Client: The target is phosphoserine phosphatase from Myxococcota: MTASYFDVDGTLVSSNLMHTAVWYMANDINPLRSAKQLGRLLLRAPKLLVAELTDRRAFNELLFEAFRGTTEDRLHVLADEAFEWCMRANIYAGARDIVTRAKDLGHEVVFVSGALDFLLARLATELGADHYVGNRLEIHDGRATGKLLRPVVAGPNKSRLIANHARDHGHELAECFGYSDSYSDVPMLSVVGRPAVINPDPKLLRLARTYQWPIIELT

The starting minibinder is: SIKKFIKLAKKELKKALKKAKKKVAKGEKVTKTEKSIVLTFLMAAINLLKFRNKDLKEKLIKKFSFMFKNFEEKFDEIEEIIEEIEEELQ

Co-folded model of the target and the binder:
């Protein structure tokens, strides 16, 4: 059996986790709370920029800290709208074709993403993925604590999650496909036998040219 | 106040947009992070308008939905949105 493992942000959709976080902050009923949460995100912007370039796990943790105190009910009530604006509207035109081709080859299609799992579930349904692994907010007394349940789905943890999925489903990694746009996902791309890069950042592009990994452009 | 927070989002938007324009003028590509920051502040400013001018928010959010694609070609459109926000805040 064979699988195709897809990163999501920047790979299948042109938006990212920051847009999801802003959507929830901007759509709080209380305008002062919305502005306060957005203000907190603005103050963290230098740290977020550094973390995104150096440690994607830290980036995820810093970004989702902004959810501290948001009720689980609020997350659910807004989930359809958040998915529509932050993900569905921003699916690359060619993303459906790539996923369809993987399914036509008989591959299990798996999304591995730092996106919140309940939004990733909606994307999986939209694009026809068979499985997904996304970040989960820690909830205590009906409210997000600002922490993520482990493992944080980013960087080297993605390679571990992929290896575990392949083992549990009888997939041979040497035959599996992996897709990403980001140099931070080189661990994920390195554990599969057939990596490809989609709209790669400059570092990943250089690596893909060196190792002759297929380079795909989506719009 | 909401006006103050819209002004803050606008200020950060203008700062991030200026950085992105400088890179393009040098022939450099804007990173996905830099694009995300610009579009995040734009999204924040537009959505906060719902508490001040819902019709303007609805007009501007429609323009926003097409900005993730070909971002580097959208700088003039983003500046037009900034101008409309400035007019609303006067």
């Amino acid at each position: 059996m064979t699988a195709s493992y897809f990163d999501v942000d920047g790979t299948l959709v042109s938006s990212n986790l920051m847009h999801t976080a802003v959507w929830y902050m901007a759509n709080d009923i209380n305008p002062l709370r919305s502005a306060k949460q957005l203000g907190r995100l603005l103050l963290r912007a230098p740290k977020l920029l550094v973390a995104e370039l150096t440690d994607r796990r830290a980036f995820n943790e810093l970004l989702f800290e902004a959810f501290r105190g948001t009720t689980e009910d609020r997350l659910h009530v807004l989930a359809d709208e958040a998915f529509e604006w932050c993900m569905r509207a921003n699916i690359y035109a060619g993303a459906r074709d790539i996923v369809t081709r993987a399914k036509d080859l008989g591959h299990e299609v798996v999304f591995v993403s730092g996106a919140l799992d309940f939004l990733l579930a909606r994307l999986a349904t939209e694009l026809g993925a068979d499985h997904y692994v996304g970040n989960r907010l820690e909830i205590h007394d009906g409210r997000a604590t600002g922490k993520l349940l482990r493992p944080v789905v980013a960087g080297p943890n993605k390679s571990r999650l992929i290896a575990n999925h392949a083992r549990d489903h009888g997939h041979e990694l040497a035959e599996c496909f992996g897709y990403s746009d980001s140099y931070s996902d080189v661990p994920m791309l390195s554990v599969v036998g057939r990596p490809a890069v989609i709209n790669p950042d400059p570092k990943l592009l250089r690596l893909a040219r060196t190792y002759q990994w297929p380079i795909i452009e989506l719009t | 106040s909401i006006k103050k927070f819209i002004k803050l989002a606008k200020k950060e938007l203008k700062k991030a947009l200026k950085k992105a324009k400088k890179k393009v003028a040098k022939g450099e590509k804007v990173t996905k992070t830099e694009k995300s920051i610009v579009l995040t502040f734009l999204m924040a400013a537009i959505n906060l308008l719902k508490f001040r001018n819902k019709d303007l928010k609805e007009k501007l959010i429609k323009k926003f939905s097409f900005m993730f694609k070909n971002f580097e070609e959208k700088f003039d459109e983003i500046e037009e949105i900034i101008e409309e926000i400035e007019e609303e805040l006067q």

Consultant: All structures and binding outcomes here are computed predictions, not measurements.

Client: The first trial pairs Phe41Tyr with Met43Gln. Binder Phe41 rests on target Leu42, and binder Met43 on target Val22 and Trp23. Does this weaken or strengthen the association?

Consultant: It is predicted to strengthen it, so this becomes the reference, the best design so far and the base for further substitutions. Tyr41 touches target Ala45 as well as Leu42. Gln43 lies against target His19 and Val22 and hydrogen-bonds to the His19 backbone, which methionine's side chain cannot do. Either substitution could explain the gain.

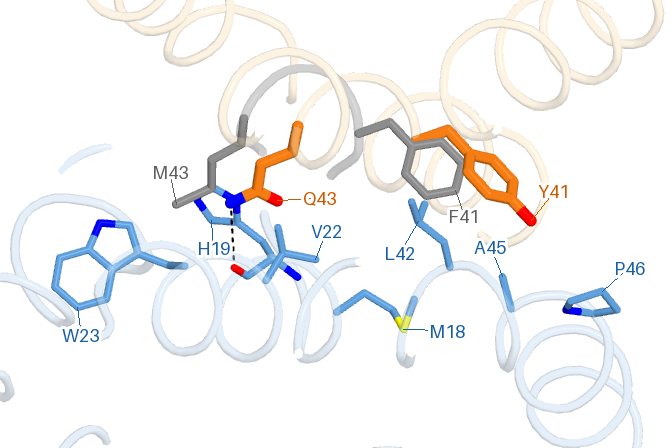
Phe41Tyr and Met43Gln, with old side chains gray, new ones orange, and target residues including His19, Val22, Leu42 and Ala45 blue. Here and below, any dashes link polar atoms that lie close in one sampled model; the discussion ignores those that don't recur across predictions.

Client: How does binding shift, if at all, with Leu8Met and Thr40Ser? Binder Leu8 touches target Leu43, and binder Thr40 touches target Met18.

Consultant: Predicted binding shifts downward, and the reference stays. Met8 meets target Leu42 instead, while Ser40 keeps the Met18 contact. Losing threonine's methyl group may loosen the packing, but the two effects aren't separated.

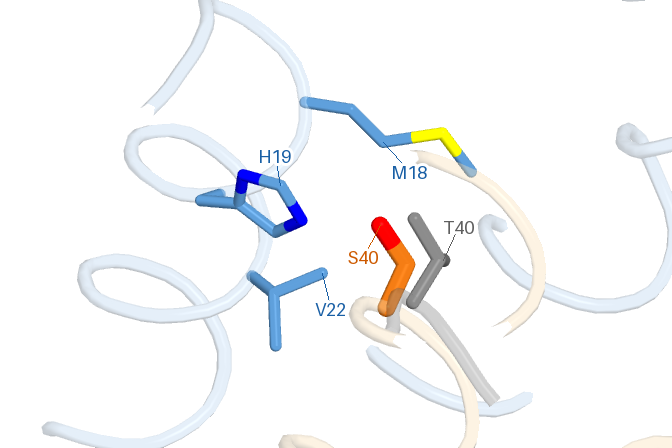
Thr40Ser beside target Met18, His19 and Val22.

Client: Tell me what Phe5Met with Ala44Ile does to affinity. Phe5, in the binder's first helix, touches target Gly39; Ala44, in its second, touches target Leu42.

Consultant: It raises predicted affinity greatly, and both substitutions enter the reference. Ile44 reaches target Val22, Leu41 and Leu42, whereas Met5 only grazes the target. The larger side chain at 44 probably fills a hydrophobic hollow, though Met5 may contribute.

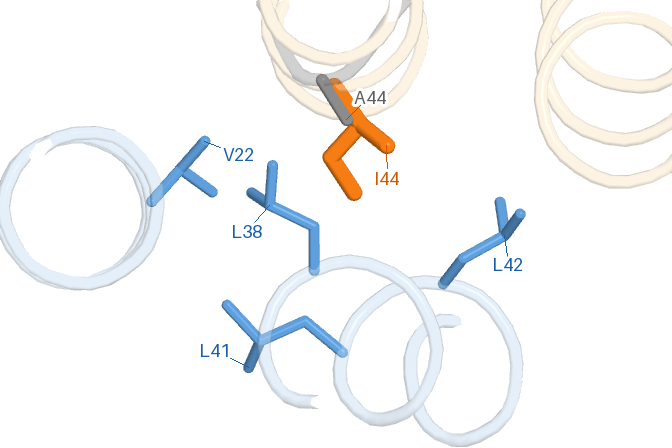
Ala44Ile among target Val22, Leu38, Leu41 and Leu42.

Client: How do Lys35Arg and Leu48Lys affect the favorability of binding? Binder Lys35 brushes target Ser14, and binder Leu48 sits against target Leu38.

Consultant: It goes down sharply in the prediction. Arg35 hydrogen-bonds to the backbone of target Ser14, and Lys48 bonds to target Ser34 while lying against Ala35 and Leu38. Placing a charge on that nonpolar surface may cost more than the new bonds return.

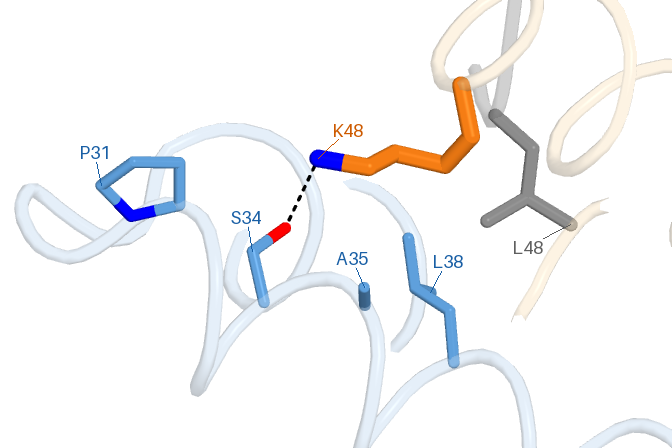
Leu48Lys near target Ser34, Ala35 and Leu38.

Client: Does Lys35Thr with Gln43His weaken or strengthen the association? Binder Lys35 skims target Ser14, while binder Gln43 bonds to the target's His19 backbone and touches Val22.

Consultant: It is predicted to do neither, so the reference stands. Thr35 has no lasting contact. His43 loses the backbone bond but lies against target His19, Val22, Trp23 and Trp85, so broader ring packing may compensate.

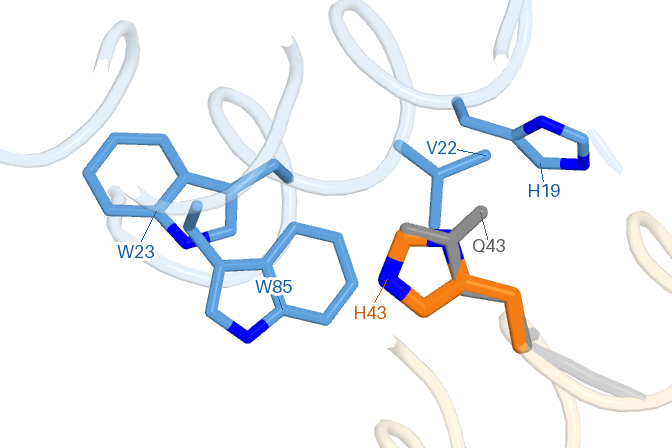
Gln43His among target His19, Val22, Trp23 and Trp85.

Client: How does binding shift with Phe51Ala and Ile61Gln? Binder Phe51 covers target Pro31 and Ala35, and Ile61, in the binder's third helix, just reaches target Trp85.

Consultant: Modelled binding shifts far downward. Ala51 scarcely reaches Pro31, and binder Lys50 loses its hydrogen bonds to target Ala26 and Ser34. Gln61 remains marginal, so removing the aromatic ring is the likelier cause.

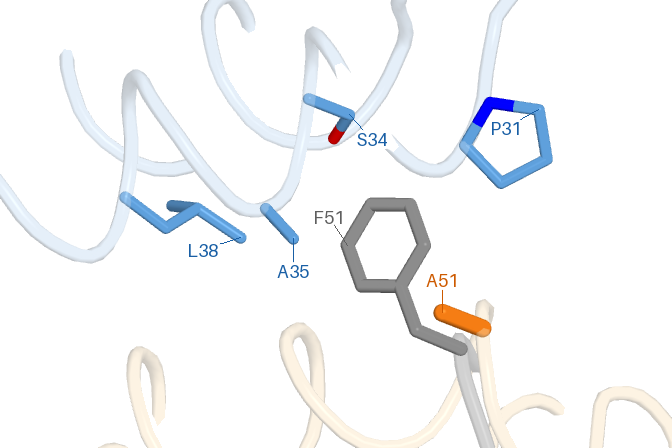
Phe51Ala facing target Pro31, Ser34 and Ala35.

Client: Tell me what Ala9Met and Leu39Phe do to affinity. Binder Ala9 touches target Leu42, and binder Leu39 has no stable target contact.

Consultant: They lower predicted affinity greatly. Met9 still touches Leu42, and Phe39 brushes target His19. These contacts don't explain the loss, though crowding by either larger side chain is possible.

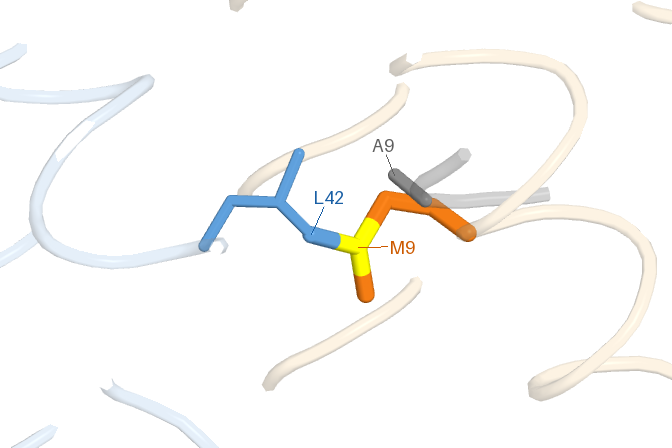
Ala9Met beside target Leu42.

Client: How is the favorability of binding affected by Ala9Lys with Ile37Val? The old residues touch target Leu42 and Leu49, respectively.

Consultant: It is predicted to go down. Both new residues keep those partners, but binder Tyr41 loses target Leu42 and Ala45. A long side chain at 9 may disturb the neighboring packing, although Val37 could share the blame.

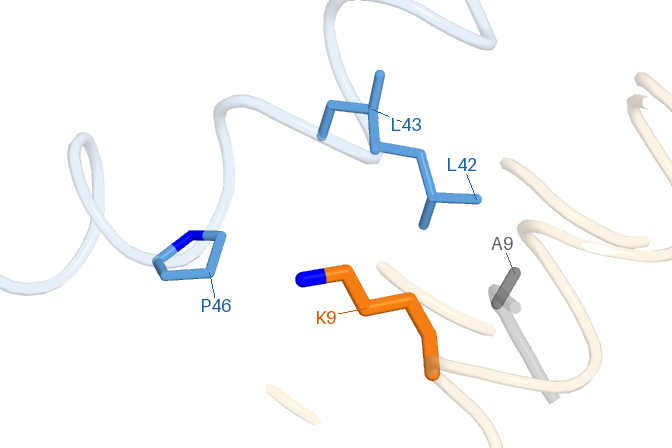
Ala9Lys near target Leu42, Leu43 and Pro46.

Client: Does Ile37Val weaken or strengthen the association when paired with Tyr41Phe? Binder Ile37 meets target Leu49, and binder Tyr41 meets target Leu42 and Ala45.

Consultant: Neither, by the prediction, and the reference is unchanged. Val37 and Phe41 keep the same contacts. The tyrosine hydroxyl seems dispensable, which hints that Gln43 mattered more in the first trial. The result also points toward Lys9 as the previous trial's problem.

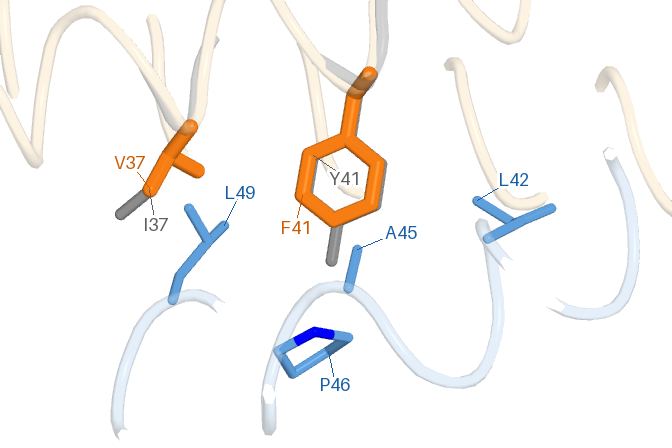
Ile37Val and Tyr41Phe along target Leu42, Ala45 and Leu49.

Client: Can you tell me how binding shifts with Ser36Asp and Thr40Val? Binder Ser36 hydrogen-bonds to target Asn16, and binder Thr40 leans on target Met18.

Consultant: Predicted binding doesn't shift appreciably, so neither is kept. Asp36 preserves the bond, though it sits near the like charge of target Glu52. Val40 still meets Met18, suggesting that threonine's branched shape matters more than its hydroxyl.

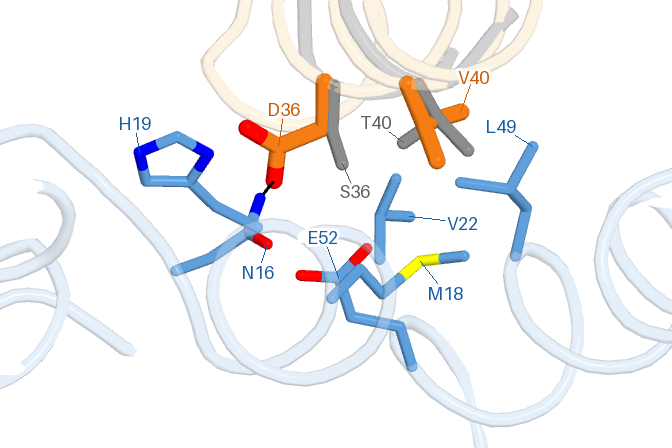
Ser36Asp and Thr40Val near target Asn16, Met18 and Glu52.

Client: What do Ala9Tyr and Thr40Ser do to affinity? The old residues contact target Leu42 and Met18, respectively.

Consultant: They lower computed affinity steeply, and the binder settles differently on the target. Tyr9 touches Leu42, while Ser40 moves to target Val22. All three larger residues tried at 9 appear in losing variants, suggesting limited room, but none is tested alone, and Ser40 also features in an earlier loss.

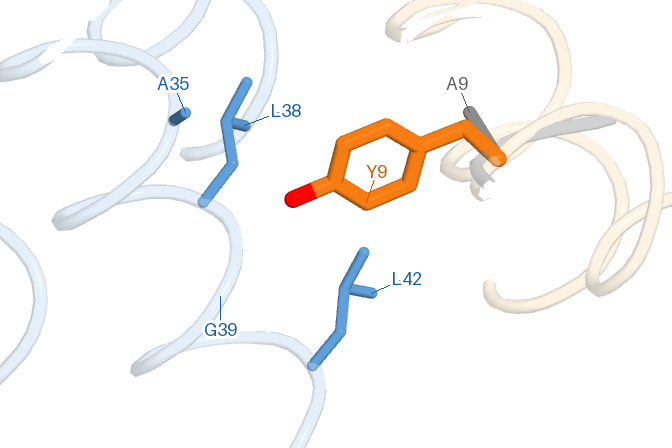
Ala9Tyr near target Leu38, Gly39 and Leu42, with the old binder laid onto the new pose.

Client: How do Tyr41Leu and Ile44Leu affect the favorability of binding? Binder Tyr41 lies on target Leu42 and Ala45, and binder Ile44 on target Val22, Leu41 and Leu42.

Consultant: It goes down in the model. Binder Leu44 keeps those partners and adds target Leu38, but binder Leu41 hardly reaches target Leu42. Losing the ring's reach at 41 is the more plausible cause, though the changed shape at 44 may matter too.

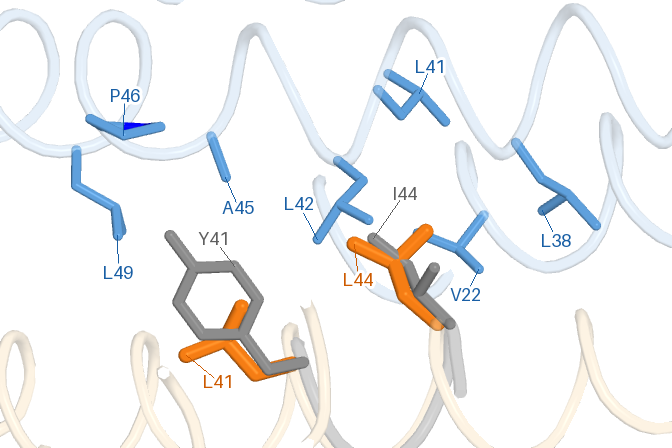
Tyr41Leu and Ile44Leu against target Val22, Leu38, Leu42 and Ala45.

Client: Does Glu12Lys with Ile37Leu weaken or strengthen the association? Binder Glu12 has no persistent target contact, and binder Ile37 touches target Leu49.

Consultant: It is predicted to strengthen it, and this variant becomes the reference. Leu37 spans target Ala45, Pro46 and Leu49, while Lys12 lies against target Leu42, presumably through its hydrocarbon stem. Leucine branches farther from the backbone than isoleucine and may fit this patch better, but either substitution could help.

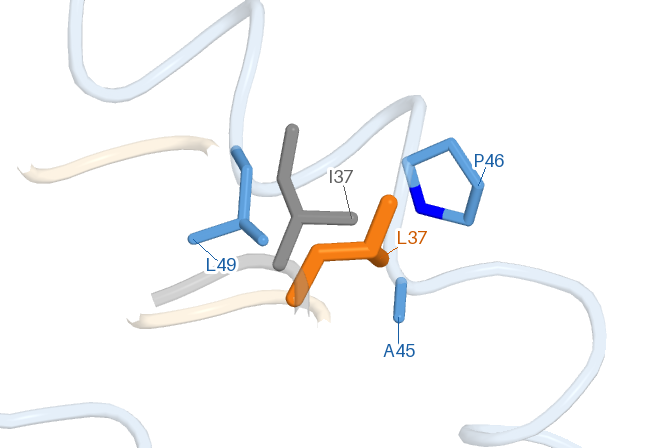
Ile37Leu against target Ala45, Pro46 and Leu49.

Client: How does binding shift with Lys32Val and Ser36Leu? Binder Lys32 forms a salt bridge with target Asp181 and a hydrogen bond to the target's Asn199 backbone. Binder Ser36 bonds to target Asn16.

Consultant: Expected binding shifts downward. Val32 makes no steady contact, and Leu36 rests on target Asn16 and Leu49 without a hydrogen bond. Neither hydrocarbon side chain can replace the lost polar links, which probably explains the decline.

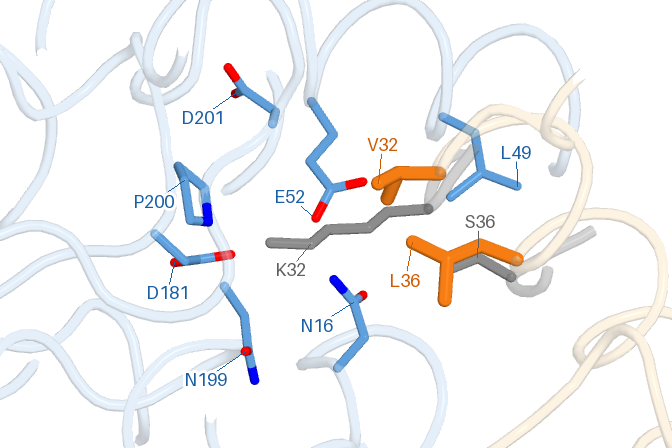
Lys32Val and Ser36Leu with target Asn16, Leu49, Asp181 and Asn199.

Client: Tell me what Met5Leu and Thr33Ser do to affinity. Binder Met5 grazes target Ala35, Gly39 and Leu42, and binder Thr33 touches target Leu53.

Consultant: They leave predicted affinity about the same, so the reference holds. Leu5 settles on Gly39, while Ser33 only brushes target Leu49 and Leu53. Both positions seem to tolerate modest changes, unless their effects cancel.

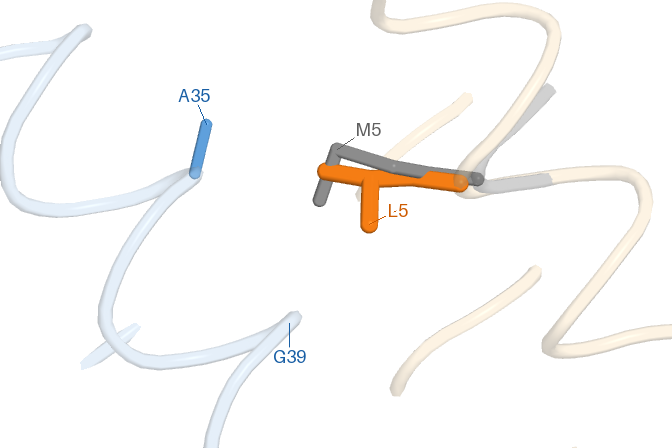
Met5Leu beside target Ala35 and Gly39.

Client: How is the favorability of binding affected by Lys32Thr with Tyr41Phe? Binder Lys32 engages target Asp181 and Asn199, and binder Tyr41 touches target Leu42.

Consultant: It is predicted to go down. Thr32 loses both links and merely skims target Asp201, while Phe41 retains Leu42. Since Phe41 appears tolerated in an earlier trial, the loss of lysine's charge and reach is the likely cause.

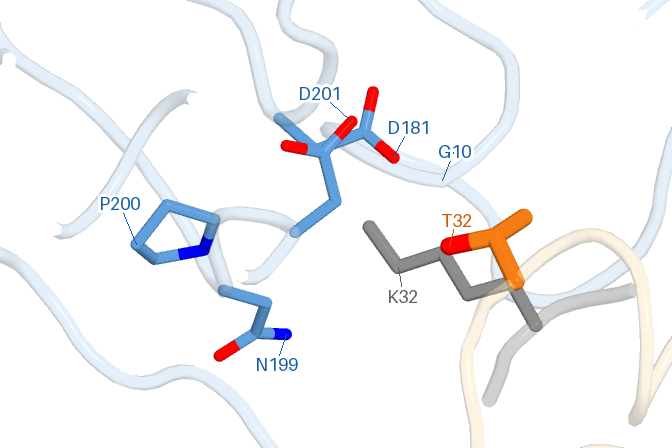
Lys32Thr near target Asp181, Asn199 and Asp201.

Client: Which design ranks best overall?

Consultant: The reference carrying Phe5Met, Glu12Lys, Ile37Leu, Phe41Tyr, Met43Gln and Ala44Ile, which is predicted to bind far better than the start: SIKKMIKLAKKKLKKALKKAKKKVAKGEKVTKTEKSLVLTYLQIAINLLKFRNKDLKEKLIKKFSFMFKNFEEKFDEIEEIIEEIEEELQ

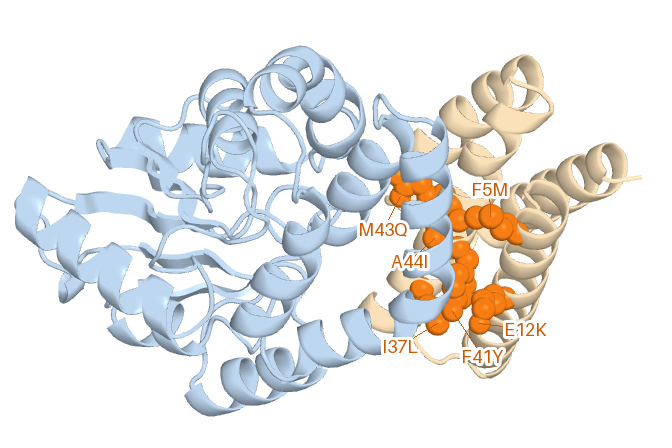
The whole final complex, with the target pale blue, the binder pale orange, and side chains that differ from the start as orange spheres.

Client: What does this target want from a binder?

Consultant: The predictions favor a hydrophobic face on the binder's second helix, although paired substitutions make each position's role an inference. That means leucine at 37 against target Ala45, Pro46 and Leu49, an aromatic ring at 41 against target Leu42, and a large aliphatic residue such as isoleucine at 44 among the target's leucines. The face continues with leucine at 48 on target Leu38 and phenylalanine at 51 over target Pro31 and Ala35.

They also favor lysine at binder position 32 for target Asp181, a hydrogen-bonding residue at 36 for target Asn16, threonine or valine at 40 for target Met18, and glutamine or histidine at 43 for target His19. On the binder's first helix, a small Ala9 and possibly Lys12 suit the surface around target Leu42.

The predictions argue against bulk at binder position 9, serine at 40, a positive charge at 48, removing the rings at 41 or 51, and giving up the salt bridge at 32.